A glutamate on a helix of the alphaproteobacterial transcriptional regulator MntR was the most distinctive residue of this site: the starting antibody Fv met it with two arginines and an isoleucine. Two alanines and a methionine followed along the helix, and strands lay beside it.

The target sequence was: MSDGPESQADRFSKARSERASALLEDYTELIADLTDEHGEARLVDIARAMGIAHPTAAKAVSRLKREGLATSRPYRGVFLTEAGEAMAEKARIRHALVFDLLLAIGVPKEAAELDAEGIEHHVSDETLTAFEAFLRKG

The starting Fv was: VH: QVQLVQSGAEVKKPGASVKVSCKASGYTFEKFIDHWVRQAPGQGLEWMGWIFPLIDLTNYAQKVQGRVTMTADTSTSTAYMDLRSLRSDDTAVYYCARSDNLIGLHVWGQGTTVTVSS VL: DIVMTQTPLSLSVTPGQPASISCKSSQSVDPNSPFQNLYWYLQKPGQPPQLLIYEISNRFSGVPDRFSGSGSGTDFTLKISRVEAEDVGIYYCMQRHNFQRTFGQGTKVEIK

Predicted structure:
């Protein structure tokens, strides 16, 4: 492994990129949930649900728009694009798979919901495949 | 300048496989959904599926489910469509197309002719 | 699976006259969706398809205003107010639904 400043900068950049991608997934999932529940996702509801200030939520939505994951319509709030819906769907599938695994190994429902939310972004695709295979047998 | 450039024509026998490539330039490849659409001679357009490289997610048309695999290589900005167990009715021009999430399939490749004959 | 049915399948038009193409879907486009998931494409002879109309009625950049789309529910129409020689080709409607895409069978427009 290289020991130079460029090697450390590469690791920082990769870690930041992975955290940023997970955050995009969280926002797209939240917008999907708010849309399902209320018919729209308003900036104030996004800020409230994430526990953040309005300007921070506005920056996050602006990034989603820049990435092609969200858009706004007059009088309609924030909506996911097809790409945003696909990201939200993948996040929901991951959450459900982790949640179902936790239930299958005996974690009580309320704890499983919180724990699935807390760990779902730290589970590799290979691990998710293994979880799915385990659940299919049992 | 957004461009999609596809691999060249292929002639295959029934039962073989074909892998068509679609190289993208002029945009951030992994952030856009790439579609595959085919057109048999004298026939209409038939959507085959899409891949979203950013999250490695695919969706396939029912008619080709089980015979198609769509992949992407973000290091080369290239999408691939692999169609297996070819039949004569798979003879078509195969297009890749990029989805603009707001306005639809507005960038198309030049097409790749695949001919399946014994 | 949804079915998109276009009528007519072939249309021969005198230059300068209007043309109208119908597209009927087996599944309704939801008017309350933030996206009106109905699109029109033109494929000119020897070319890949090109986008004409997105979200039922919005013209794509560079599309002349003689093209207009309309409709709701399951019934949609593409109109060309004055057909020109460059409008020759095959017109397709398409619906986006549950991450899927379905094209109509196409309407060939010819001059004569």
């Amino acid at each position: 492994m290289s020991d130079g400043p460029e090697s450390q900068a590469d690791r920082f950049s990769k870690a930041r990129s992975e955290r940023a991608s997970a955050l995009l997934e969280d926002y797209t999932e939240l917008i999907a949930d708010l849309t399902d529940e209320h018919g729209e996702a308003r900036l104030v509801d996004i800020a409230r649900a994430m526990g953040i200030a309005h300007p921070t939520a506005a920056k996050a939505v602006s990034r989603l728009k820049r990435e092609g994951l969200a858009t706004s319509r007059p009088y309609r709030g924030v909506f996911l694009t097809e790409a945003g819906e696909a990201m939200a769907e993948k996040a929901r599938i991951r959450h459900a798979l982790v949640f179902d695994l936790l239930l299958a190994i005996g974690v009580p429902k309320e704890a499983a919901e919180l724990d699935a939310e807390g760990i779902e972004h730290h589970v590799s695709d290979e691990t998710l495949t293994a979880f799915e295979a385990f659940l299919r047998k049992g | 300048q957004v461009q999609l450039v596809q691999s060249g024509a292929e002639v295959k026998k029934p039962g073989a496989s074909v892998k068509v490539s679609c190289k993208a330039s002029g945009y951030t490849f992994e952030k856009f959904i790439d579609h595959w659409v085919r057109q048999a001679p004298g026939q209409g357009l038939e959507w085959m599926g899409w891949i979203f490289p950013l999250i490695d997610l695919t969706n396939y048309a029912q008619k080709v489910q089980g015979r198609v695999t769509m992949t992407a290589d973000t290091s080369t900005s290239t999408a691939y469509m692999d169609l297996r167990s070819l039949r004569s009715d798979d003879t078509a021009v195969y297009y890749c197309a990029r989805s603009d999430n707001l306005i639809g399939l507005h960038v198309w490749g030049q097409g790749t002719t695949v001919t399946v004959s014994s | 699976d949804i079915v998109m049915t276009q009528t007519p399948l072939s249309l021969s038009v005198t230059p300068g006259q209007p043309a109208s193409i119908s597209c009927k879907s087996s599944q309704s486009v939801d008017p309350n969706s933030p996206f009106q998931n109905l699109y029109w494409y033109l494929q000119k002879p020897g070319q890949p398809p090109q986008l004409l109309i997105y979200e039922i009625s919005n013209r794509f950049s560079g599309v002349p205003d003689r093209f207009s789309g309309s409709g709701s529910g399951t019934d949609f129409t593409l109109k060309i107010s004055r057909v020109e020689a460059e409008d020759v080709g095959i017109y397709y409607c398409m619906q986006r639904h549950n991450f899927q895409r379905t094209f109509g069978q196409g309407t060939k427009v010819e001059i004569k």

All structures and binding effects here were computed, not measured. Antibody residues are marked HC (heavy chain) or LC (light chain), unmarked residues are MntR's, and numbering is sequential along each chain.

The first mutant combined HC Trp50→Ile and HC Phe52→Tyr in CDR-H2, where the tryptophan had grazed Glu82, that central glutamate, and Ala86, and the phenylalanine had covered Ala83 and Ala86. The pair appeared severely detrimental to predicted binding. No reliable pose emerged. Losing the indole or bringing a hydroxyl to a nonpolar patch could each have been responsible.

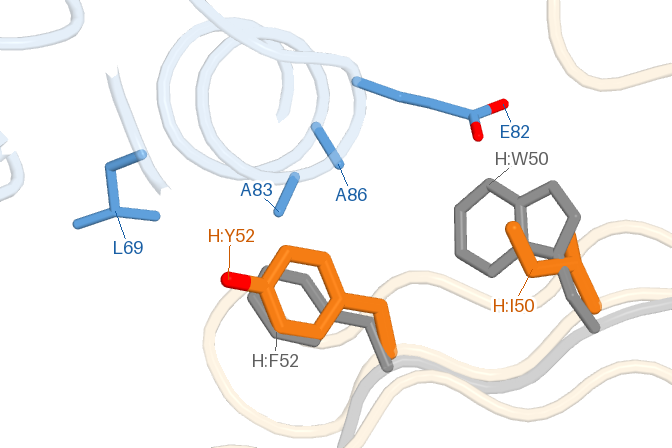
HC Trp50→Ile and HC Phe52→Tyr are overlaid on the starting pose, with old side chains gray, new ones orange, and target Leu69, Glu82, Ala83 and Ala86 blue. These views use one predicted model apiece and draw its polar contacts as dashes; a bond that most other predictions lack is treated as absent in the text.

LC Glu55→Leu replaced the CDR-L2 residue that formed a salt bridge with Arg73. In silico, it lowered affinity relative to the template, meaning the best design so far. The complex could not be modelled confidently, but leucine presumably left the arginine without its countercharge.

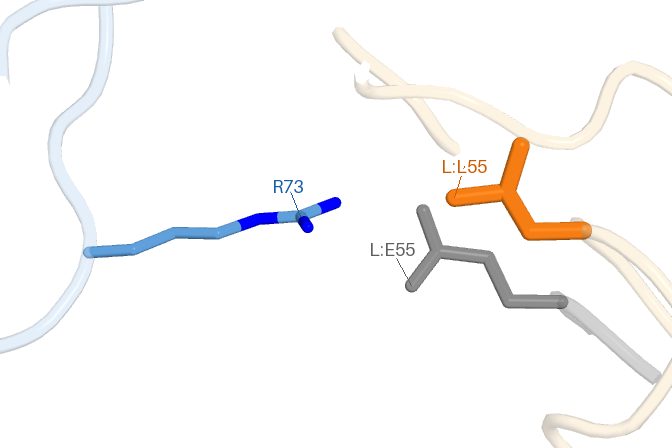
LC Glu55→Leu is shown with target Arg73.

HC Ser99→Asn changed a CDR-H3 residue that only brushed Glu82. Relative to the template, it made the predicted interaction stronger, and it was carried forward. The asparagine still only brushed Glu82, and HC Phe52 lost its contact with Ala86, so the contacts did not explain the gain.

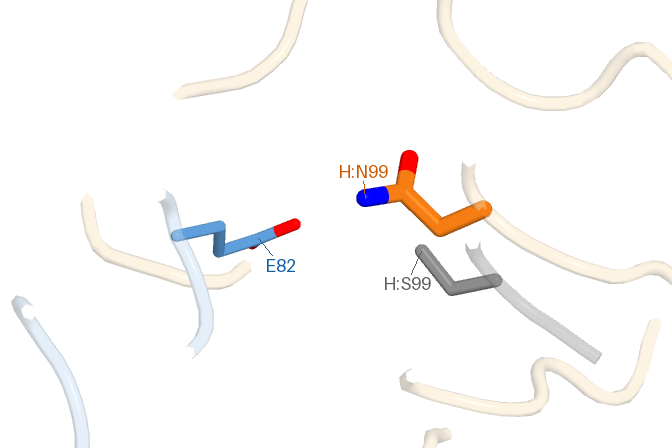
HC Ser99→Asn is shown with target Glu82.

HC Ile33→Val shortened a CDR-H1 side chain that rested against Glu82 and Ala83. With it applied, predicted binding was sharply reduced. There was no trustworthy pose to inspect, though such a cost for one carbon suggested that isoleucine's full reach was needed against the helix.

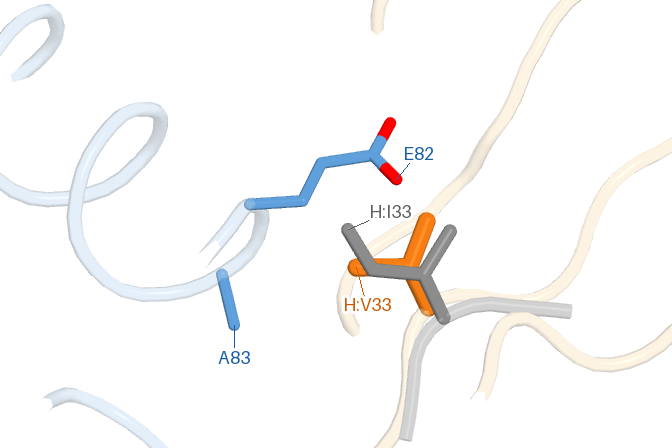
HC Ile33→Val is shown with target Glu82 and Ala83.

LC Pro34→Phe altered CDR-L1, where proline lay against Phe79 and made a backbone hydrogen bond to Arg73. The change was roughly neutral for computed binding and was not kept. The hydrogen bond disappeared, while the new ring spread over Thr71, Ser72, Arg73 and Phe79, so broader packing may have offset the loss.

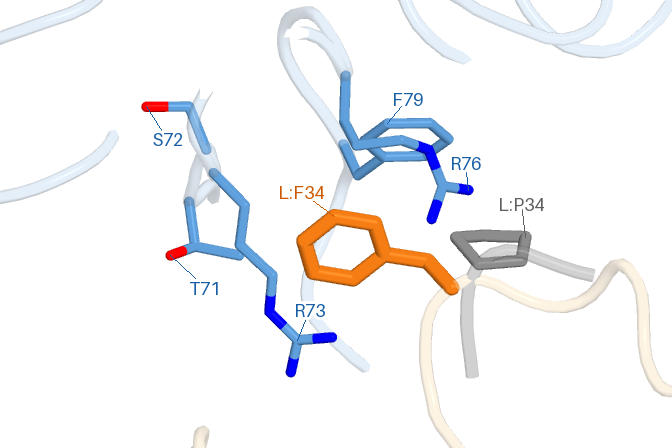
LC Pro34→Phe is shown with target Thr71, Ser72, Arg73, Arg76 and Phe79.

HC Phe52→Ala removed a ring that, in this template, contacted Leu69 and Ala83. It appeared highly detrimental to modelled binding. The prediction gave no dependable pose. A methyl group probably could not cover the nonpolar surface that the ring had buried.

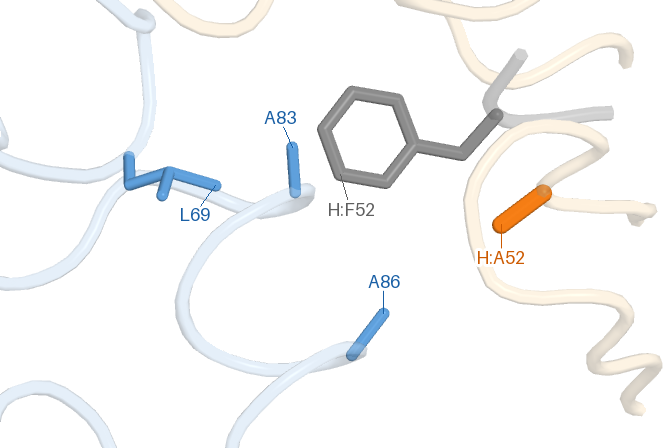
HC Phe52→Ala is shown with target Leu69, Ala83 and Ala86.

LC Pro34→Leu put a branched aliphatic side chain where proline met Arg73 and Phe79. In silico, it lowered affinity for the target. Leucine kept the Phe79 contact but lost the backbone hydrogen bond, apparently without the compensating surface that phenylalanine had supplied.

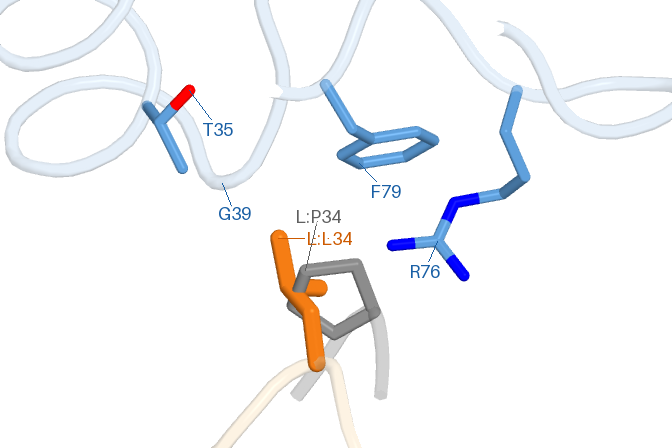
LC Pro34→Leu is shown with target Thr35, Gly39, Arg76 and Phe79.

LC Phe99→Asn replaced a CDR-L3 ring lying on Glu85 and Ala86. Relative to the template, it made the computed interaction weaker. Asparagine only skimmed Glu82 and Glu85. Even an acidic helix offers aliphatic carbons for packing, and the small amide probably covered them poorly.

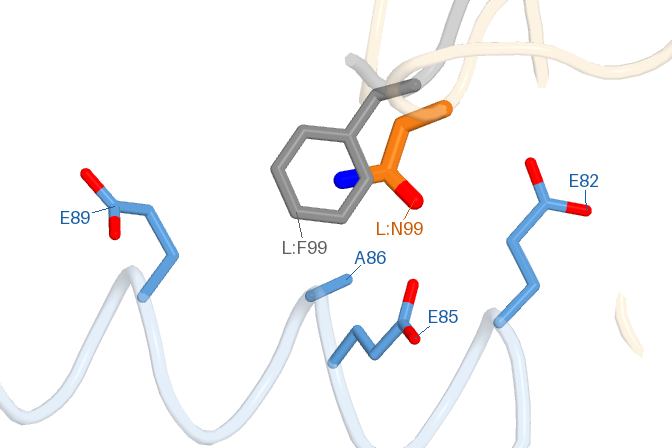
LC Phe99→Asn is shown with target Glu82, Glu85, Ala86 and Glu89.

HC Ile55→Met came together with HC Asn99→Gly. The CDR-H2 isoleucine had leaned on Met87 and Lys90, with a backbone hydrogen bond to the lysine, while the asparagine had grazed Glu82. With both applied, predicted binding was greatly reduced. The pose was uncertain. Added flexibility, in methionine's side chain or glycine's backbone, was a plausible cause, but the two could not be separated.

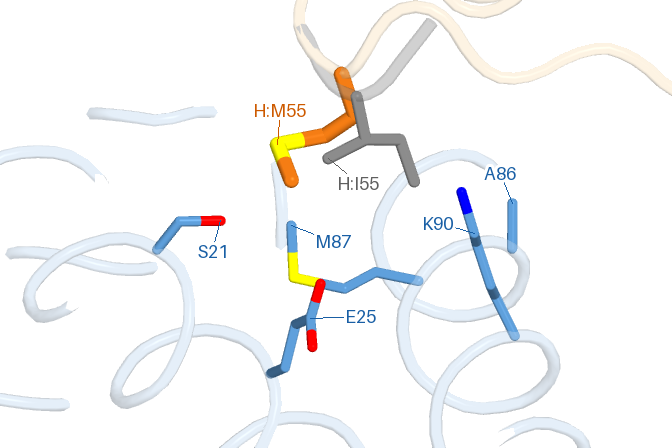
HC Ile55→Met is shown with target Ser21, Glu25, Ala86, Met87 and Lys90.

LC Phe99→Tyr added a hydroxyl to the ring over Glu85 and Ala86. The change hurt predicted binding. Tyrosine held on to Glu85 but lost Ala86. Taken with the asparagine result, this suggested that the position suited a large side chain without a polar tip.

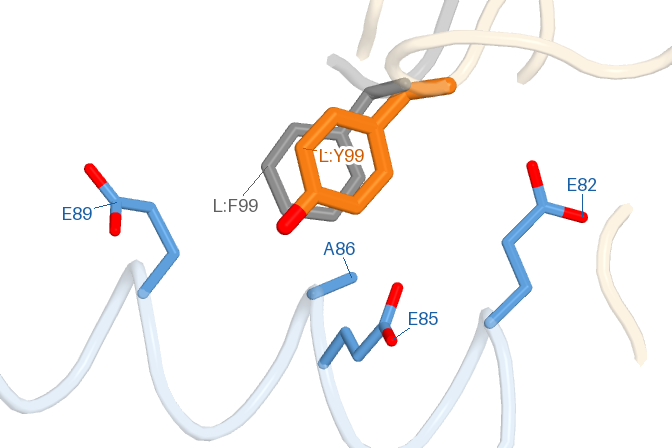
LC Phe99→Tyr is shown with target Glu82, Glu85, Ala86 and Glu89.

HC Leu57→Phe enlarged a CDR-H2 residue whose only partner was Ala86. It appeared strongly beneficial to predicted binding, and this mutant became the template. The ring reached Ala86, Glu89, Lys90 and Ile93, spanning about two helical turns, and likely buried surface beyond leucine's reach. Elsewhere, HC Trp50 settled onto Ala86 as LC Phe99 left it, and HC Asp56 came near the like-charged Asp125.

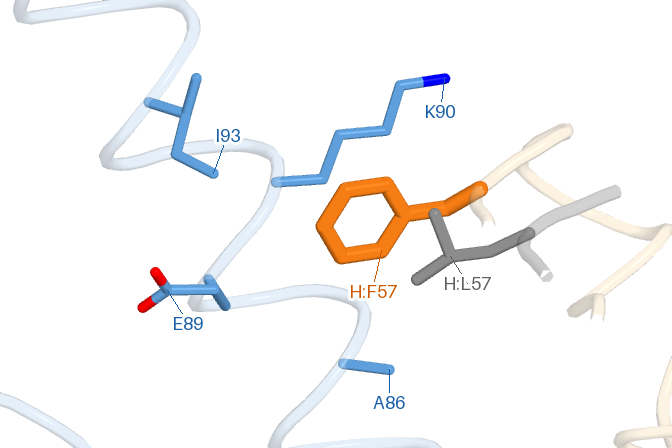
HC Leu57→Phe is shown with target Ala86, Glu89, Lys90 and Ile93.

LC Phe35→Leu was paired with LC Arg96→Tyr. The CDR-L1 phenylalanine had contacted Thr71, Arg73 and Thr81, while the CDR-L3 arginine had lain against Glu82 and formed salt bridges with it and Glu85. In silico, the pair left affinity about the same, and the template stayed. Leucine merely grazed Arg73 and Leu80, but tyrosine kept the Glu82 packing and hydrogen-bonded to Glu85, and LC Phe99 regained Ala86. Those contacts may have balanced the lost packing and salt bridges.

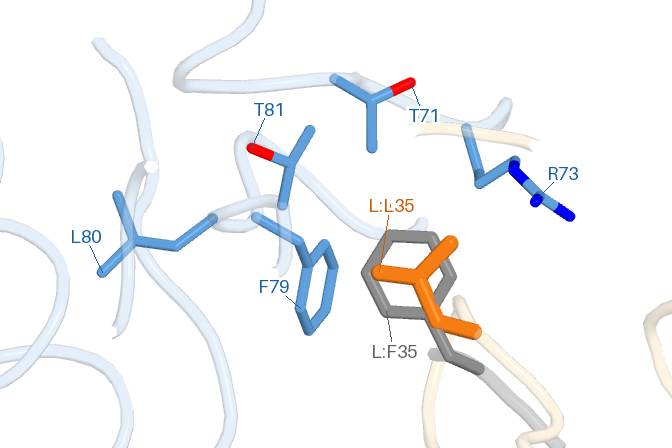
LC Phe35→Leu is shown with target Thr71, Arg73, Phe79, Leu80 and Thr81.

HC Phe52→Leu and LC Pro34→Val changed the ring on Leu69 and Ala83 and the proline at Arg73 and Phe79. Relative to the template, they made the modelled interaction weaker. Leucine retained only Ala83, whereas valine kept both of proline's contacts and added packing against Arg73. HC Asn101 gained a hydrogen bond to the Ala83 backbone, but HC Ile33 lost Ala83 and LC Asn32 lost its backbone hydrogen bond to Arg76. Thinner packing around Leu69 and Ala83 may have contributed, though neither mutation was tested alone.

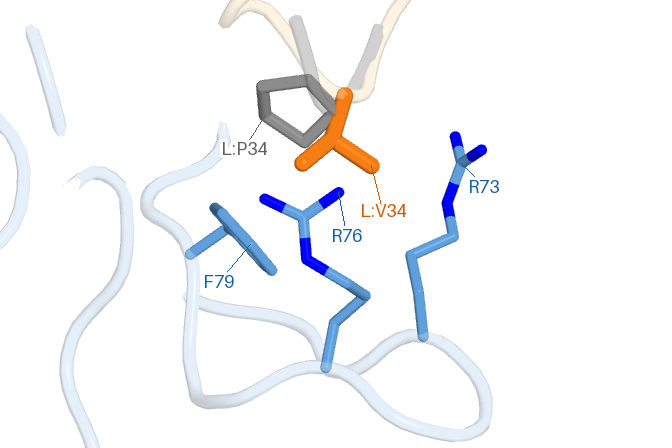
LC Pro34→Val is shown with target Arg73, Arg76 and Phe79.

HC Asp34→Met in CDR-H1 and LC Asn98→Gly in CDR-L3 replaced residues with no persistent hold on MntR. With both applied, predicted binding was enhanced, and both entered the template. Methionine made no lasting contact either, and glycine just brushed Glu82. However, HC Trp50 gained a hydrogen bond to Glu82, HC Ile55 reached Ala86, and LC Phe35 reached Phe79. The benefit was perhaps indirect, through loop shape, and could have come from either mutation or both.

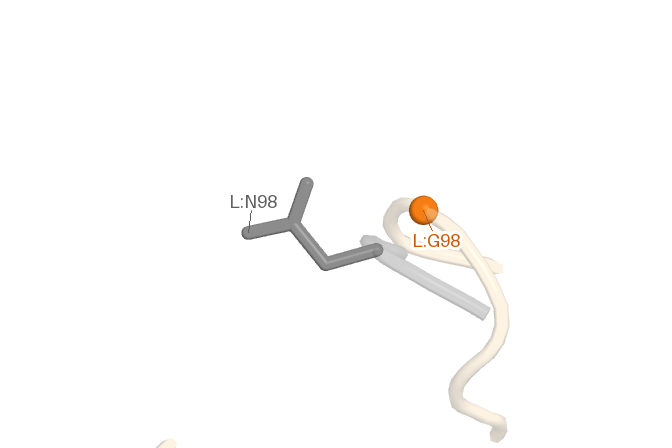
LC Asn98→Gly is shown, with no target residue near enough to draw.

HC Glu30→Thr removed a charge from a CDR-H1 position that did not consistently touch the target. The change was essentially neutral for predicted binding and was not kept. Threonine also stayed out of the interface, which probably explained the indifference.

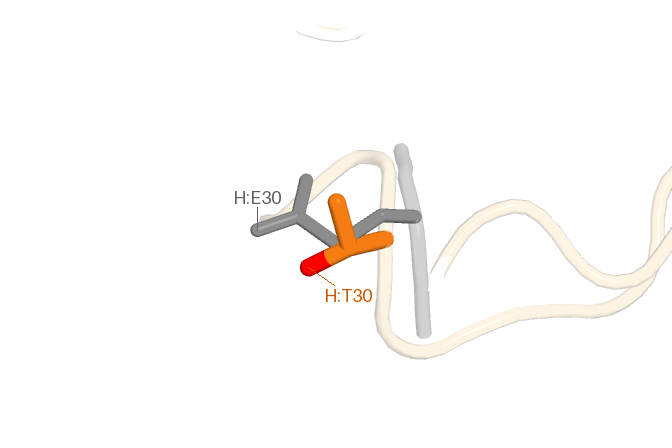
HC Glu30→Thr is shown, with no target residue within drawing range.

HC Ile33→Tyr and HC His35→Arg both altered CDR-H1, where the isoleucine sat against Glu82 and Ala83 and the histidine had no stable target contact. The pair appeared very detrimental to computed binding. No convincing pose resulted. Tyrosine may have crowded a closely fitted position, or arginine may have disturbed the loop's support.

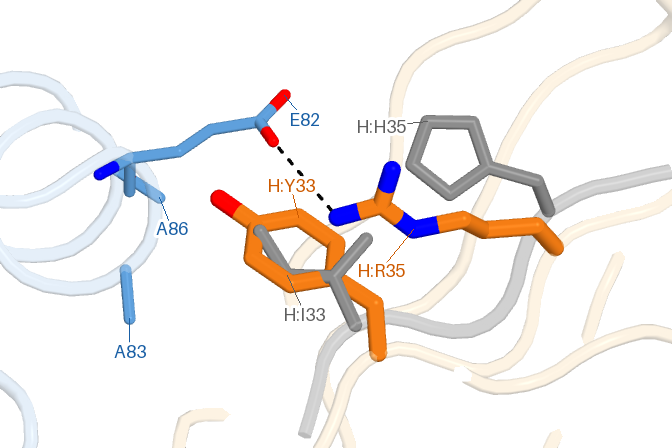
HC Ile33→Tyr and HC His35→Arg are shown with target Glu82, Ala83 and Ala86.

The best design overall carried HC Asp34→Met, HC Leu57→Phe, HC Ser99→Asn and LC Asn98→Gly. Its interface was modelled confidently, and its predicted binding was far better than that of the starting Fv.

Its sequence was: VH: QVQLVQSGAEVKKPGASVKVSCKASGYTFEKFIMHWVRQAPGQGLEWMGWIFPLIDFTNYAQKVQGRVTMTADTSTSTAYMDLRSLRSDDTAVYYCARNDNLIGLHVWGQGTTVTVSS VL: DIVMTQTPLSLSVTPGQPASISCKSSQSVDPNSPFQNLYWYLQKPGQPPQLLIYEISNRFSGVPDRFSGSGSGTDFTLKISRVEAEDVGIYYCMQRHGFQRTFGQGTKVEIK

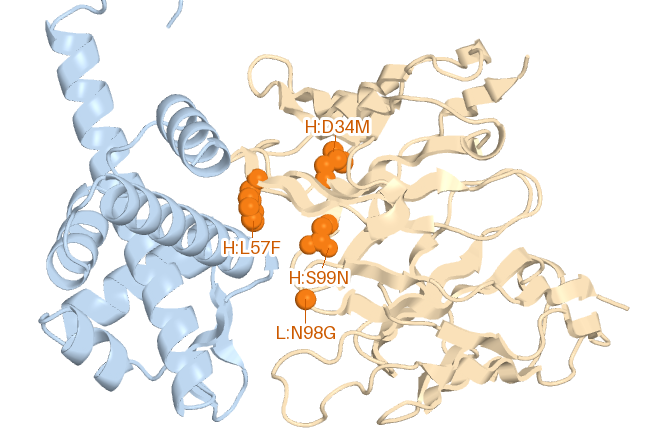
The whole final complex is shown with MntR pale blue, the Fv pale orange, and side chains that differ from the start as orange spheres.

Above all, the predictions favored broad hydrophobic coverage of the helix from Glu82 to Ile93. That meant phenylalanine at HC 57 to reach along the helix, at HC 52 over Leu69 and Ala83, and at LC 99 over Glu85 and Ala86, with isoleucine at HC 33. HC Trp50 and HC Ile55 completed this surface, although neither was changed alone.

Around it, they favored partners for the target's charges: an acid at LC 55 for Arg73, and hydrogen-bond donors for Glu82 and Glu85. LC Arg96 and LC Arg101 supplied salt bridges there, though tyrosine at LC 96 was tolerated in a double mutant. Against the strands, proline or phenylalanine served at LC 34. At the margins, the predictions preferred HC Asn99 and the combination of HC Met34 with LC Gly98, despite little direct contact.

The things to avoid, by these predictions, were shrinking HC Ile33 or HC Phe52, adding polarity at LC 99, and putting leucine at LC 34 or in place of the acid at LC 55.